# Reshaping a minibinder against a TfoX N-terminal domain

The surface this binder covers combines aromatic and aliphatic side chains, carried largely on strands and loops, with several lysines and arginines. It belongs to a TfoX N-terminal domain-containing protein from Acidobacteriota.

Target sequence: MKQKRSSPPKLPATSEQMKAWSAALAGEAGGWPQIKTRGFFGFTALYRNDRIFALLPRTRGMETANSLAFKLESAAASVRRRLEKDARIGSTQMQNARWFTFELSSDGDLHDALGWLSMAYEAAGKTTKSS

Starting minibinder, 85 residues: SEKEEAKKLLESFREKFDLPRLILVVISESLNENSTDEEIEKYVEDNADADEETKKEIVKELKKIFKFLKKNKLDFEEEVLKLLQ

Modelled complex:
């Protein structure tokens, strides 16, 4: 019987505060060149040139209620060390997919969250020129 | 093996749409290998704000996954959880 698991692991509902933080981050990123946003399974997805680089909570949090996700195509050793030192960067399970999470706890975290989004945005623009 | 193929299908979906593995968890909250084509189509329509072509591709890939899992009596949620390991 496929229904024997009554409660699959679920991403938590996001908070009202995180919705406000997501809107602020999307507003800032919205001014970056070639940005497109779409609703995607409880998140606002951010794209650069049709390459997704972030998922901002809209109704669901990534891993925690106040966590967003961002993608780094390839992380240099120095960037990996920064990821490891930042306690707000979440589950290692996502690192194999080049996705990371960042958890916000206060308005003061917005600057650093935007910094990680900016890095993900830059990485999304670095495509191989091979045709 | 069927288990290796299930993993390949799930990873292929994730890679095609360039998504974190946790999005498959979200999908598993509402859909499974026994979902009808209509249920899959409605879910994607309600939950993906994408152009029609992209939504059709998502539906197509989910149907492919569920058809394989159902044929082989594999549980979608369990196979998704294995990816998180």

Binder residues 18 to 29, a loop and part of helix 2, lie across target residues including Phe40, Phe41, Phe43, Leu55 and Trp99. Binder Asn47 and Asp49 add backbone hydrogen bonds to target Phe41 and Gly39.

All structures and binding effects described here are computed predictions, not measurements. Each candidate is made from, and compared with, the working design, meaning the best so far. Every swap is in the binder.

## 1. P20Y and Y43T

Pro20, in the loop before helix 2, rests against target Leu55, Met94 and Trp99, while Tyr43 in helix 3 meets target Phe41. With P20Y and Y43T, predicted binding deteriorates sharply.

No reliable bound arrangement emerges. Tyrosine may crowd the proline's site, or threonine may leave Phe41 less covered, but the two effects cannot be separated.

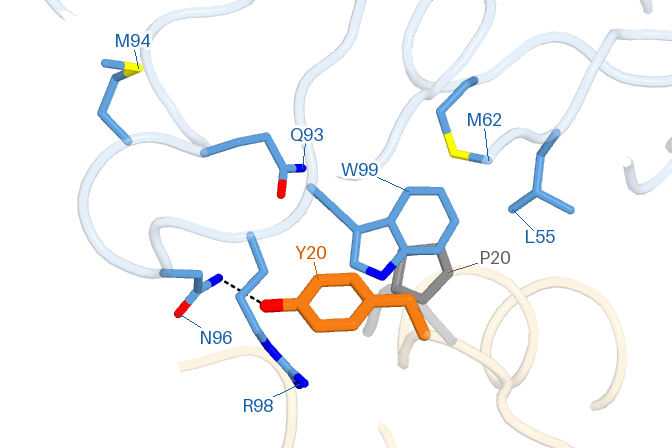
P20Y, with the old side chain gray, the new one orange and target residues, including Leu55, Met94 and Trp99, blue. Dashes in these pictures mark polar contacts in a single prediction; the text follows the consensus of the predictions, so the two can differ.

## 2. D51S

Loop residue Asp51 forms a salt bridge with target Arg38. The predicted effect of D51S on binding is positive, and the swap joins the working design.

Ser51 makes no lasting contact with the target, so the contacts do not explain the gain. Possibly the salt bridge does not repay the cost of drawing its charges out of water.

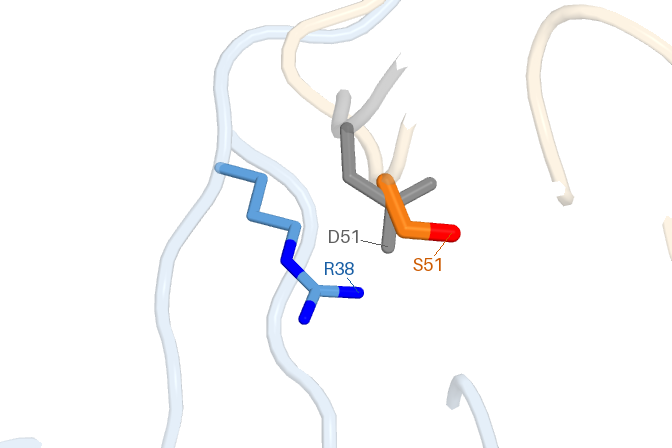
D51S beside target Arg38.

## 3. R21S and L81F

Arg21 in helix 2 grazes target Gln93 and Met94, and Leu81 in helix 5 just reaches target Pro9. The R21S/L81F variant is predicted to bind about as well as the working design and is set aside.

Ser21 settles against Met94, and Phe81 against target Pro8 and Pro9. Closer contact evidently need not bring a net benefit.

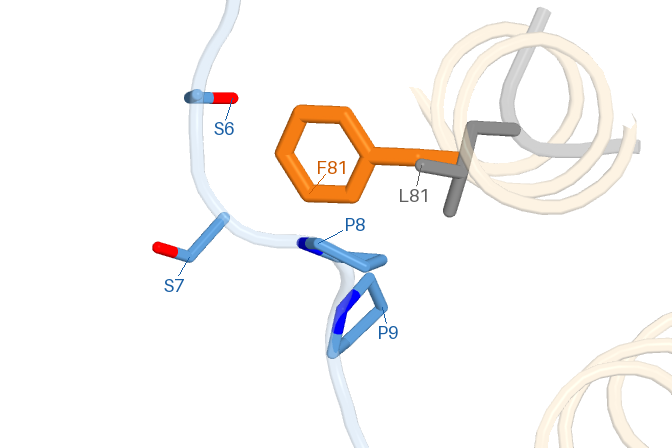
L81F near target Pro8 and Pro9.

## 4. E15D and E29Q

Glu15 in helix 1 forms a salt bridge with target Arg98. Glu29 in helix 2 forms another with target Arg60 and lies along target Lys10. Under E15D and E29Q, predicted binding is far worse.

The shorter Asp15 loses its partner. Gln29 stays against Lys10 and hydrogen-bonds to Arg60 and the target's Leu11 backbone. Neutral bonds seem a poor exchange for the lost charge pairs, although either swap could be responsible.

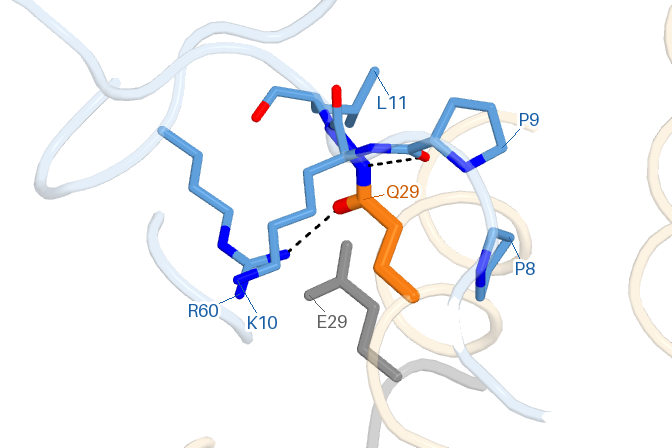
E29Q with target Lys10, Leu11 and Arg60.

## 5. L31Y

Leu31, in the loop after helix 2, has no persistent contact with the target. With L31Y, predicted binding deteriorates versus the working design.

Tyr31 finds no partner either, leaving the loss unexplained by contacts. The ring might disturb the binder's own loop.

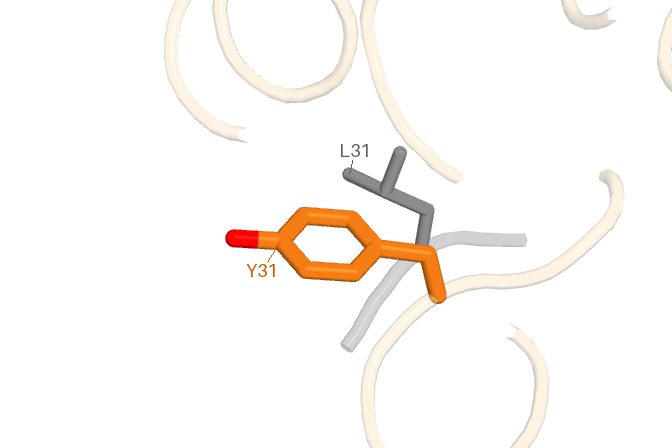
L31Y, with no target residue close enough to draw.

## 6. I23V

Ile23 in helix 2 presses against target Phe43 and Leu55. The computed effect of I23V on binding is negative.

Val23 touches target Phe41 instead. One carbon smaller, it probably cannot reach far enough into this hydrophobic patch.

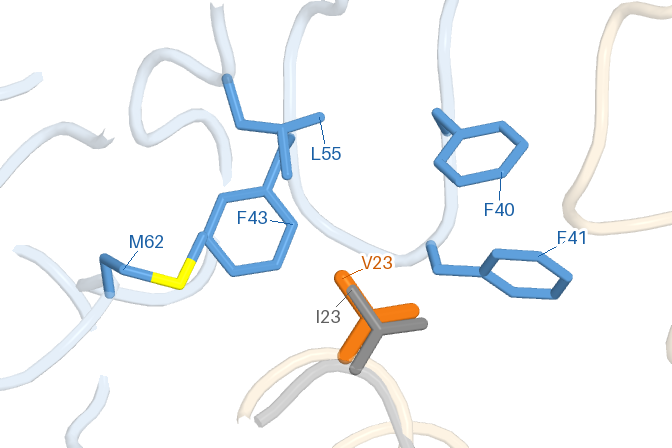
I23V among target Phe41, Phe43 and Leu55.

## 7. R21K

Binder Arg21 makes only glancing contact with target Gln93 and Met94. Variant R21K is modelled as roughly equivalent to the working design, which keeps its arginine.

Lys21 brushes the same residues and target Gln95. Exchanging one long, positive side chain for another probably matters little at so loose a contact.

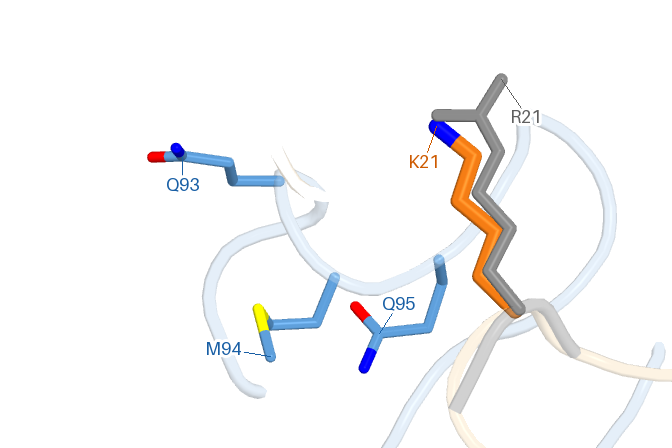
R21K near target Gln93, Met94 and Gln95.

## 8. E77W

Glu77 in helix 5 leans on target Pro8. Under E77W, predicted binding is essentially unaffected, and the swap is not kept.

Trp77 spreads across target Arg5, Pro8 and Pro9. This stretch near the N-terminus may be too mobile to reward a large ring.

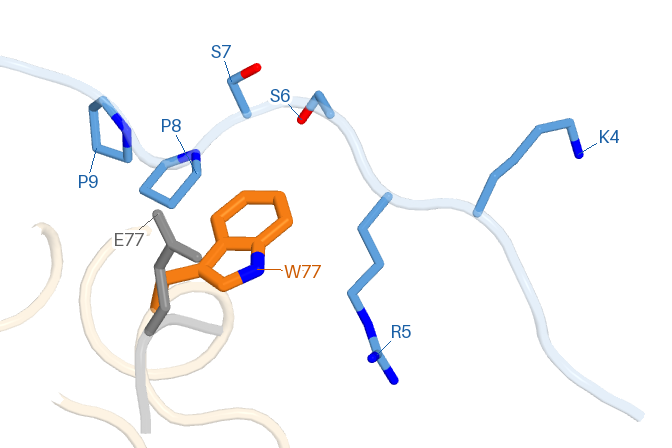
E77W alongside target Arg5, Pro8 and Pro9.

## 9. I23L

Binder Ile23, which contacts target Phe43 and Leu55, is exchanged for its isomer. With I23L, predicted binding holds steady, and isoleucine stays.

Leu23 meets target Phe40, Phe41 and Phe43, while binder Asp49 gains a salt bridge to target Arg38. Taken with the valine result, this suggests that hydrophobic reach matters more here than branching.

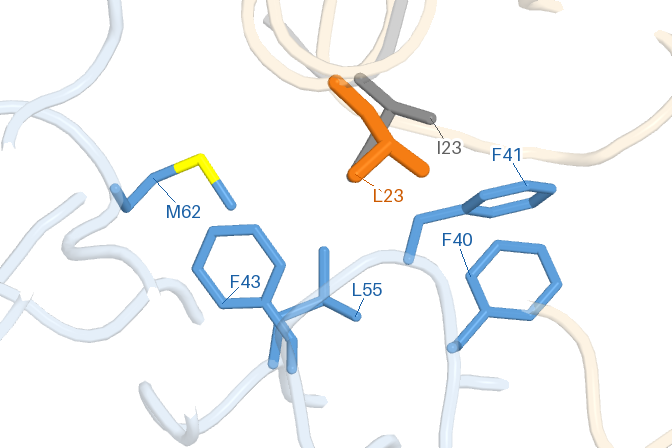
I23L among target Phe40, Phe41, Phe43 and Leu55.

## 10. D18T and N47Q

Loop residue Asp18 touches target Ile52, forms a salt bridge with target Lys71 and makes a backbone hydrogen bond with target Trp99. Asn47 in helix 3 lies against target Phe41, bonded backbone to backbone. The predicted effect of D18T with N47Q is strongly negative.

The binder can no longer be placed with confidence. Threonine would relieve repulsion from nearby target Glu73 but forfeit the salt bridge, and glutamine might upset the backbone pairing. Neither swap is isolated.

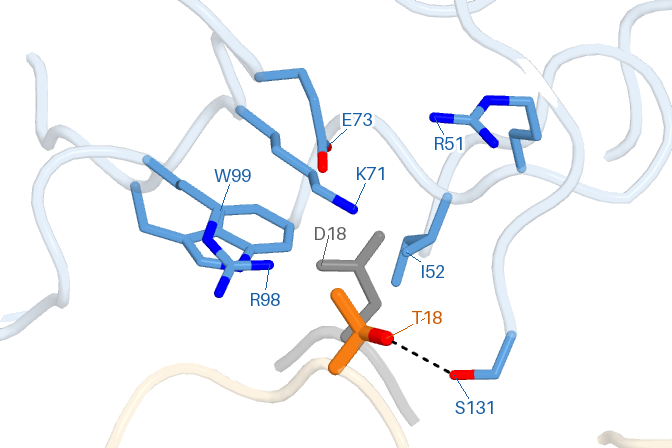
D18T with target Ile52, Lys71, Glu73 and Trp99.

## 11. E29M

Binder Glu29 runs alongside target Lys10 and pairs with target Arg60. Variant E29M is predicted to be a severely compromised binder.

Its position on the target is too uncertain to assign contacts. Methionine offers similar length without charge, so this single swap suggests that the carboxylate matters, consistent with candidate 4.

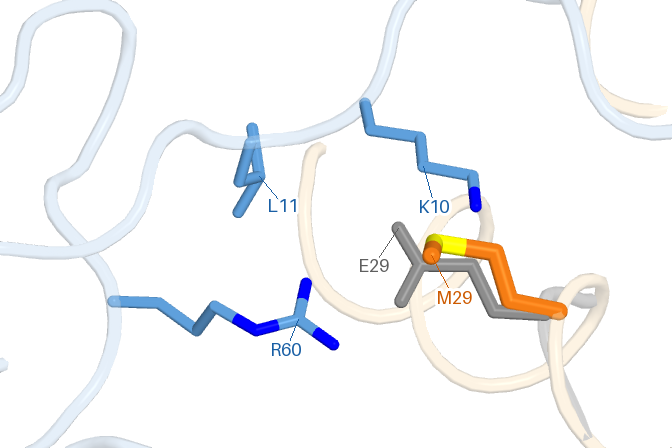
E29M, laid onto the earlier design's bound position, with target Lys10, Leu11 and Arg60.

## 12. L22Q

Leu22 in helix 2 sits against target Leu11, Met62 and Glu63. Under L22Q, predicted binding is far better, and the swap joins D51S in the working design.

Gln22 retains contact with Leu11 and Met62 and adds a hydrogen bond to target Gln93. Elsewhere, binder Val26 reaches target Arg60, while binder Asp18 loses a salt bridge to target Arg98. This partly polar site probably suits a side chain that packs with its stem and hydrogen-bonds with its tip.

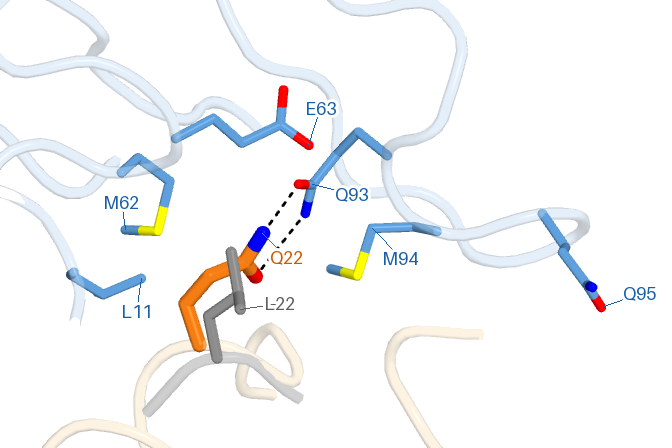
L22Q among target Leu11, Met62, Glu63 and Gln93.

## 13. L81E

Binder Leu81 now rests on target Pro9. With L81E, predicted binding holds steady, and the working design is unchanged.

Glu81 touches target Pro8 instead. Phenylalanine also makes little difference in candidate 3, so this position appears tolerant.

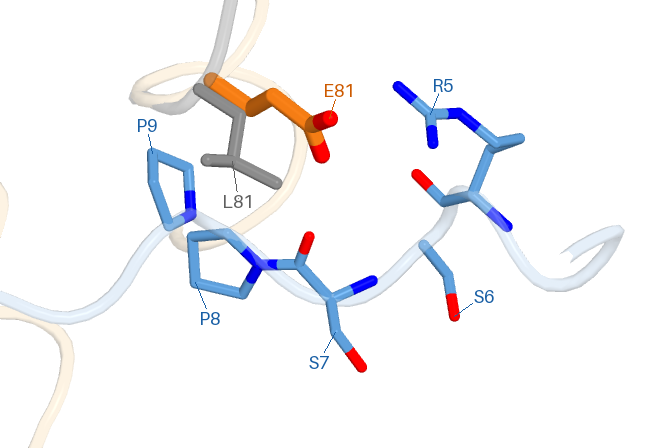
L81E near target Pro8 and Pro9.

## 14. A48Q

Ala48, in the loop after helix 3, tucks against target Phe40 and Phe41. The modelled effect of A48Q on binding is strongly negative.

Gln48 keeps only Phe40, the binder shifts, and its Val26 parts from target Arg60. Position 48 lies between the residues that pair with the target's backbone, where there is probably little room for a long side chain.

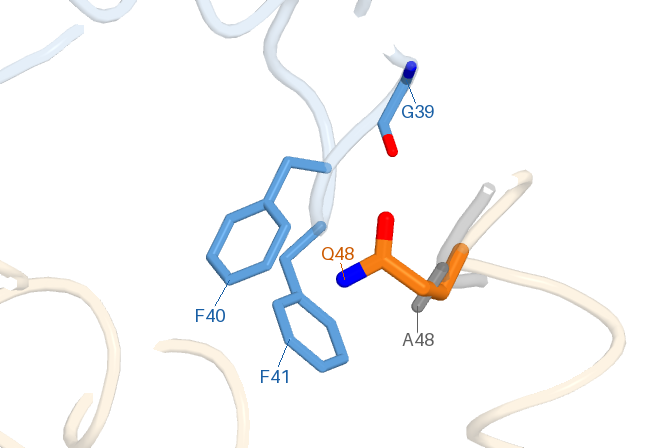
A48Q beside target Gly39, Phe40 and Phe41.

## 15. L19R and V26A

Loop residue Leu19 covers target Phe40, and Val26 in helix 2 contacts target Leu11, Phe41 and Arg60. The L19R/V26A variant is predicted to be a much poorer binder.

The binder moves on the target. Arg19 meets Phe40 and target Ile52 and hydrogen-bonds to target Tyr47, while Ala26 only skims Leu11 and Phe41. A charge in hydrophobic surroundings, lost packing, or both could account for the decline.

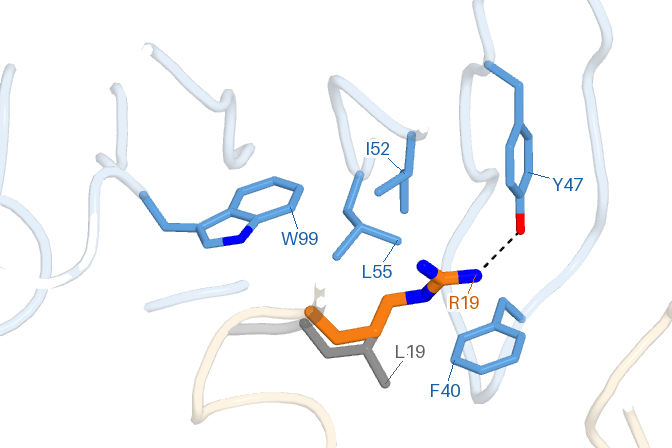
L19R with target Phe40, Tyr47 and Ile52.

## 16. P20Y and I27V

Binder Pro20 now nestles among target Leu55, Met62 and Trp99, and Ile27 in helix 2 touches target Phe41. Under P20Y and I27V, predicted binding is far worse.

Tyr20 trades Leu55 for target Thr101 and hydrogen-bonds to target Glu63, while Val27 loses hold of Phe41. Both candidates containing P20Y fare badly, which casts suspicion on tyrosine, but each also shrinks a side chain that contacts Phe41.

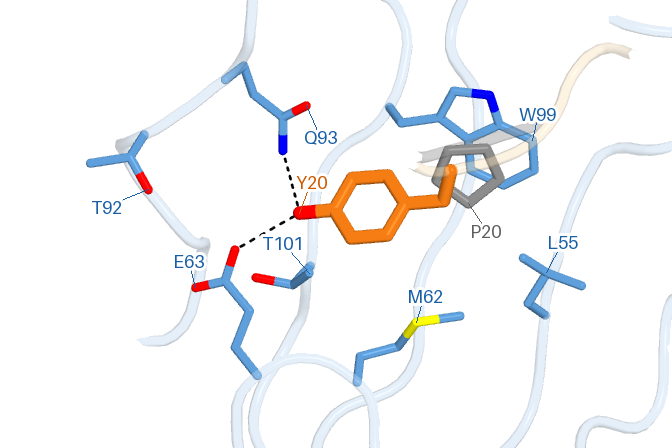
P20Y among target Leu55, Met62, Glu63, Trp99 and Thr101.

## 17. E77Q

Binder Glu77 lies against target Pro8 and Pro9. With E77Q, predicted binding holds steady, and glutamate stays.

Gln77 has no consistent target contact. Since neither extending nor losing contact here changes much, the position probably contributes little.

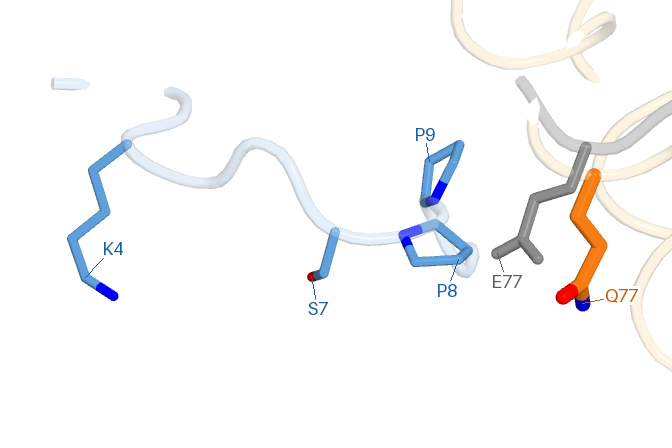
E77Q near target Pro8 and Pro9.

## 18. V25L and L84F

Val25 in helix 2 contacts target Lys10 and Leu11, whereas Leu84 in helix 5 has no regular partner on the target. The predicted effect of V25L with L84F is positive, and both swaps are kept.

Leu25 retains the same neighbors, and Phe84 reaches target Met94. The binder shifts, with Gln22 gaining a hydrogen bond to the target's Met62 backbone and Val26 leaving target Arg60. Aromatic rings often pack well against methionine, but either swap could drive the gain.

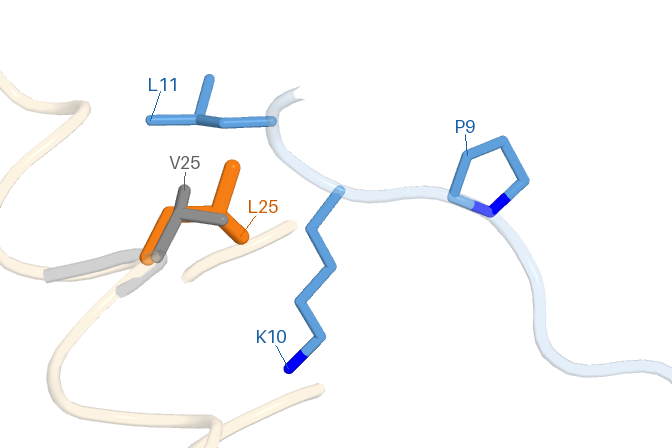
V25L beside target Pro9, Lys10 and Leu11.

## What this target wants from a binder

The best design overall carries L22Q, V25L, D51S and L84F. It is predicted to bind far better than the starting design, and its interface is modelled with confidence.

Final sequence: SEKEEAKKLLESFREKFDLPRQILLVISESLNENSTDEEIEKYVEDNADASEETKKEIVKELKKIFKFLKKNKLDFEEEVLKLFQ

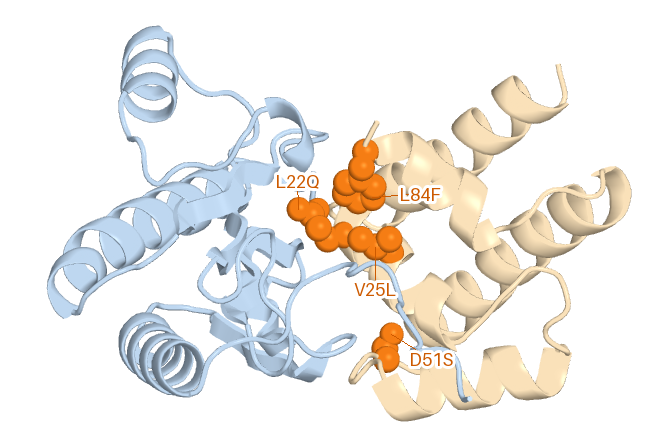
The final complex, with the target pale blue, the binder pale orange and side chains that differ from the start as orange spheres.

The predictions favor hydrophobic cover over target Phe40, Phe41, Phe43 and Leu55. Single swaps support isoleucine or leucine at binder position 23 and a small residue, alanine, at 48. Binder Leu19, Pro20, Val26, Ile27, Tyr43 and Asn47 also seem worth preserving, though that evidence comes from paired swaps.

Around this patch, they favor well-placed polar groups: glutamine at 22 near target Met62 and Met94, glutamate at 29 facing target Arg60 and, less certainly, aspartate at 18 facing target Lys71. Serine is preferred to aspartate at 51, and binder Leu25 and Phe84 are favored as a pair. Positions 21, 77 and 81 tolerate the swaps tried.

The predictions argue against shortening position 23, lengthening 48, removing the charge at 29, or placing tyrosine at 31 and possibly 20. Extra bulk against target Pro8 and Pro9 brings no predicted gain.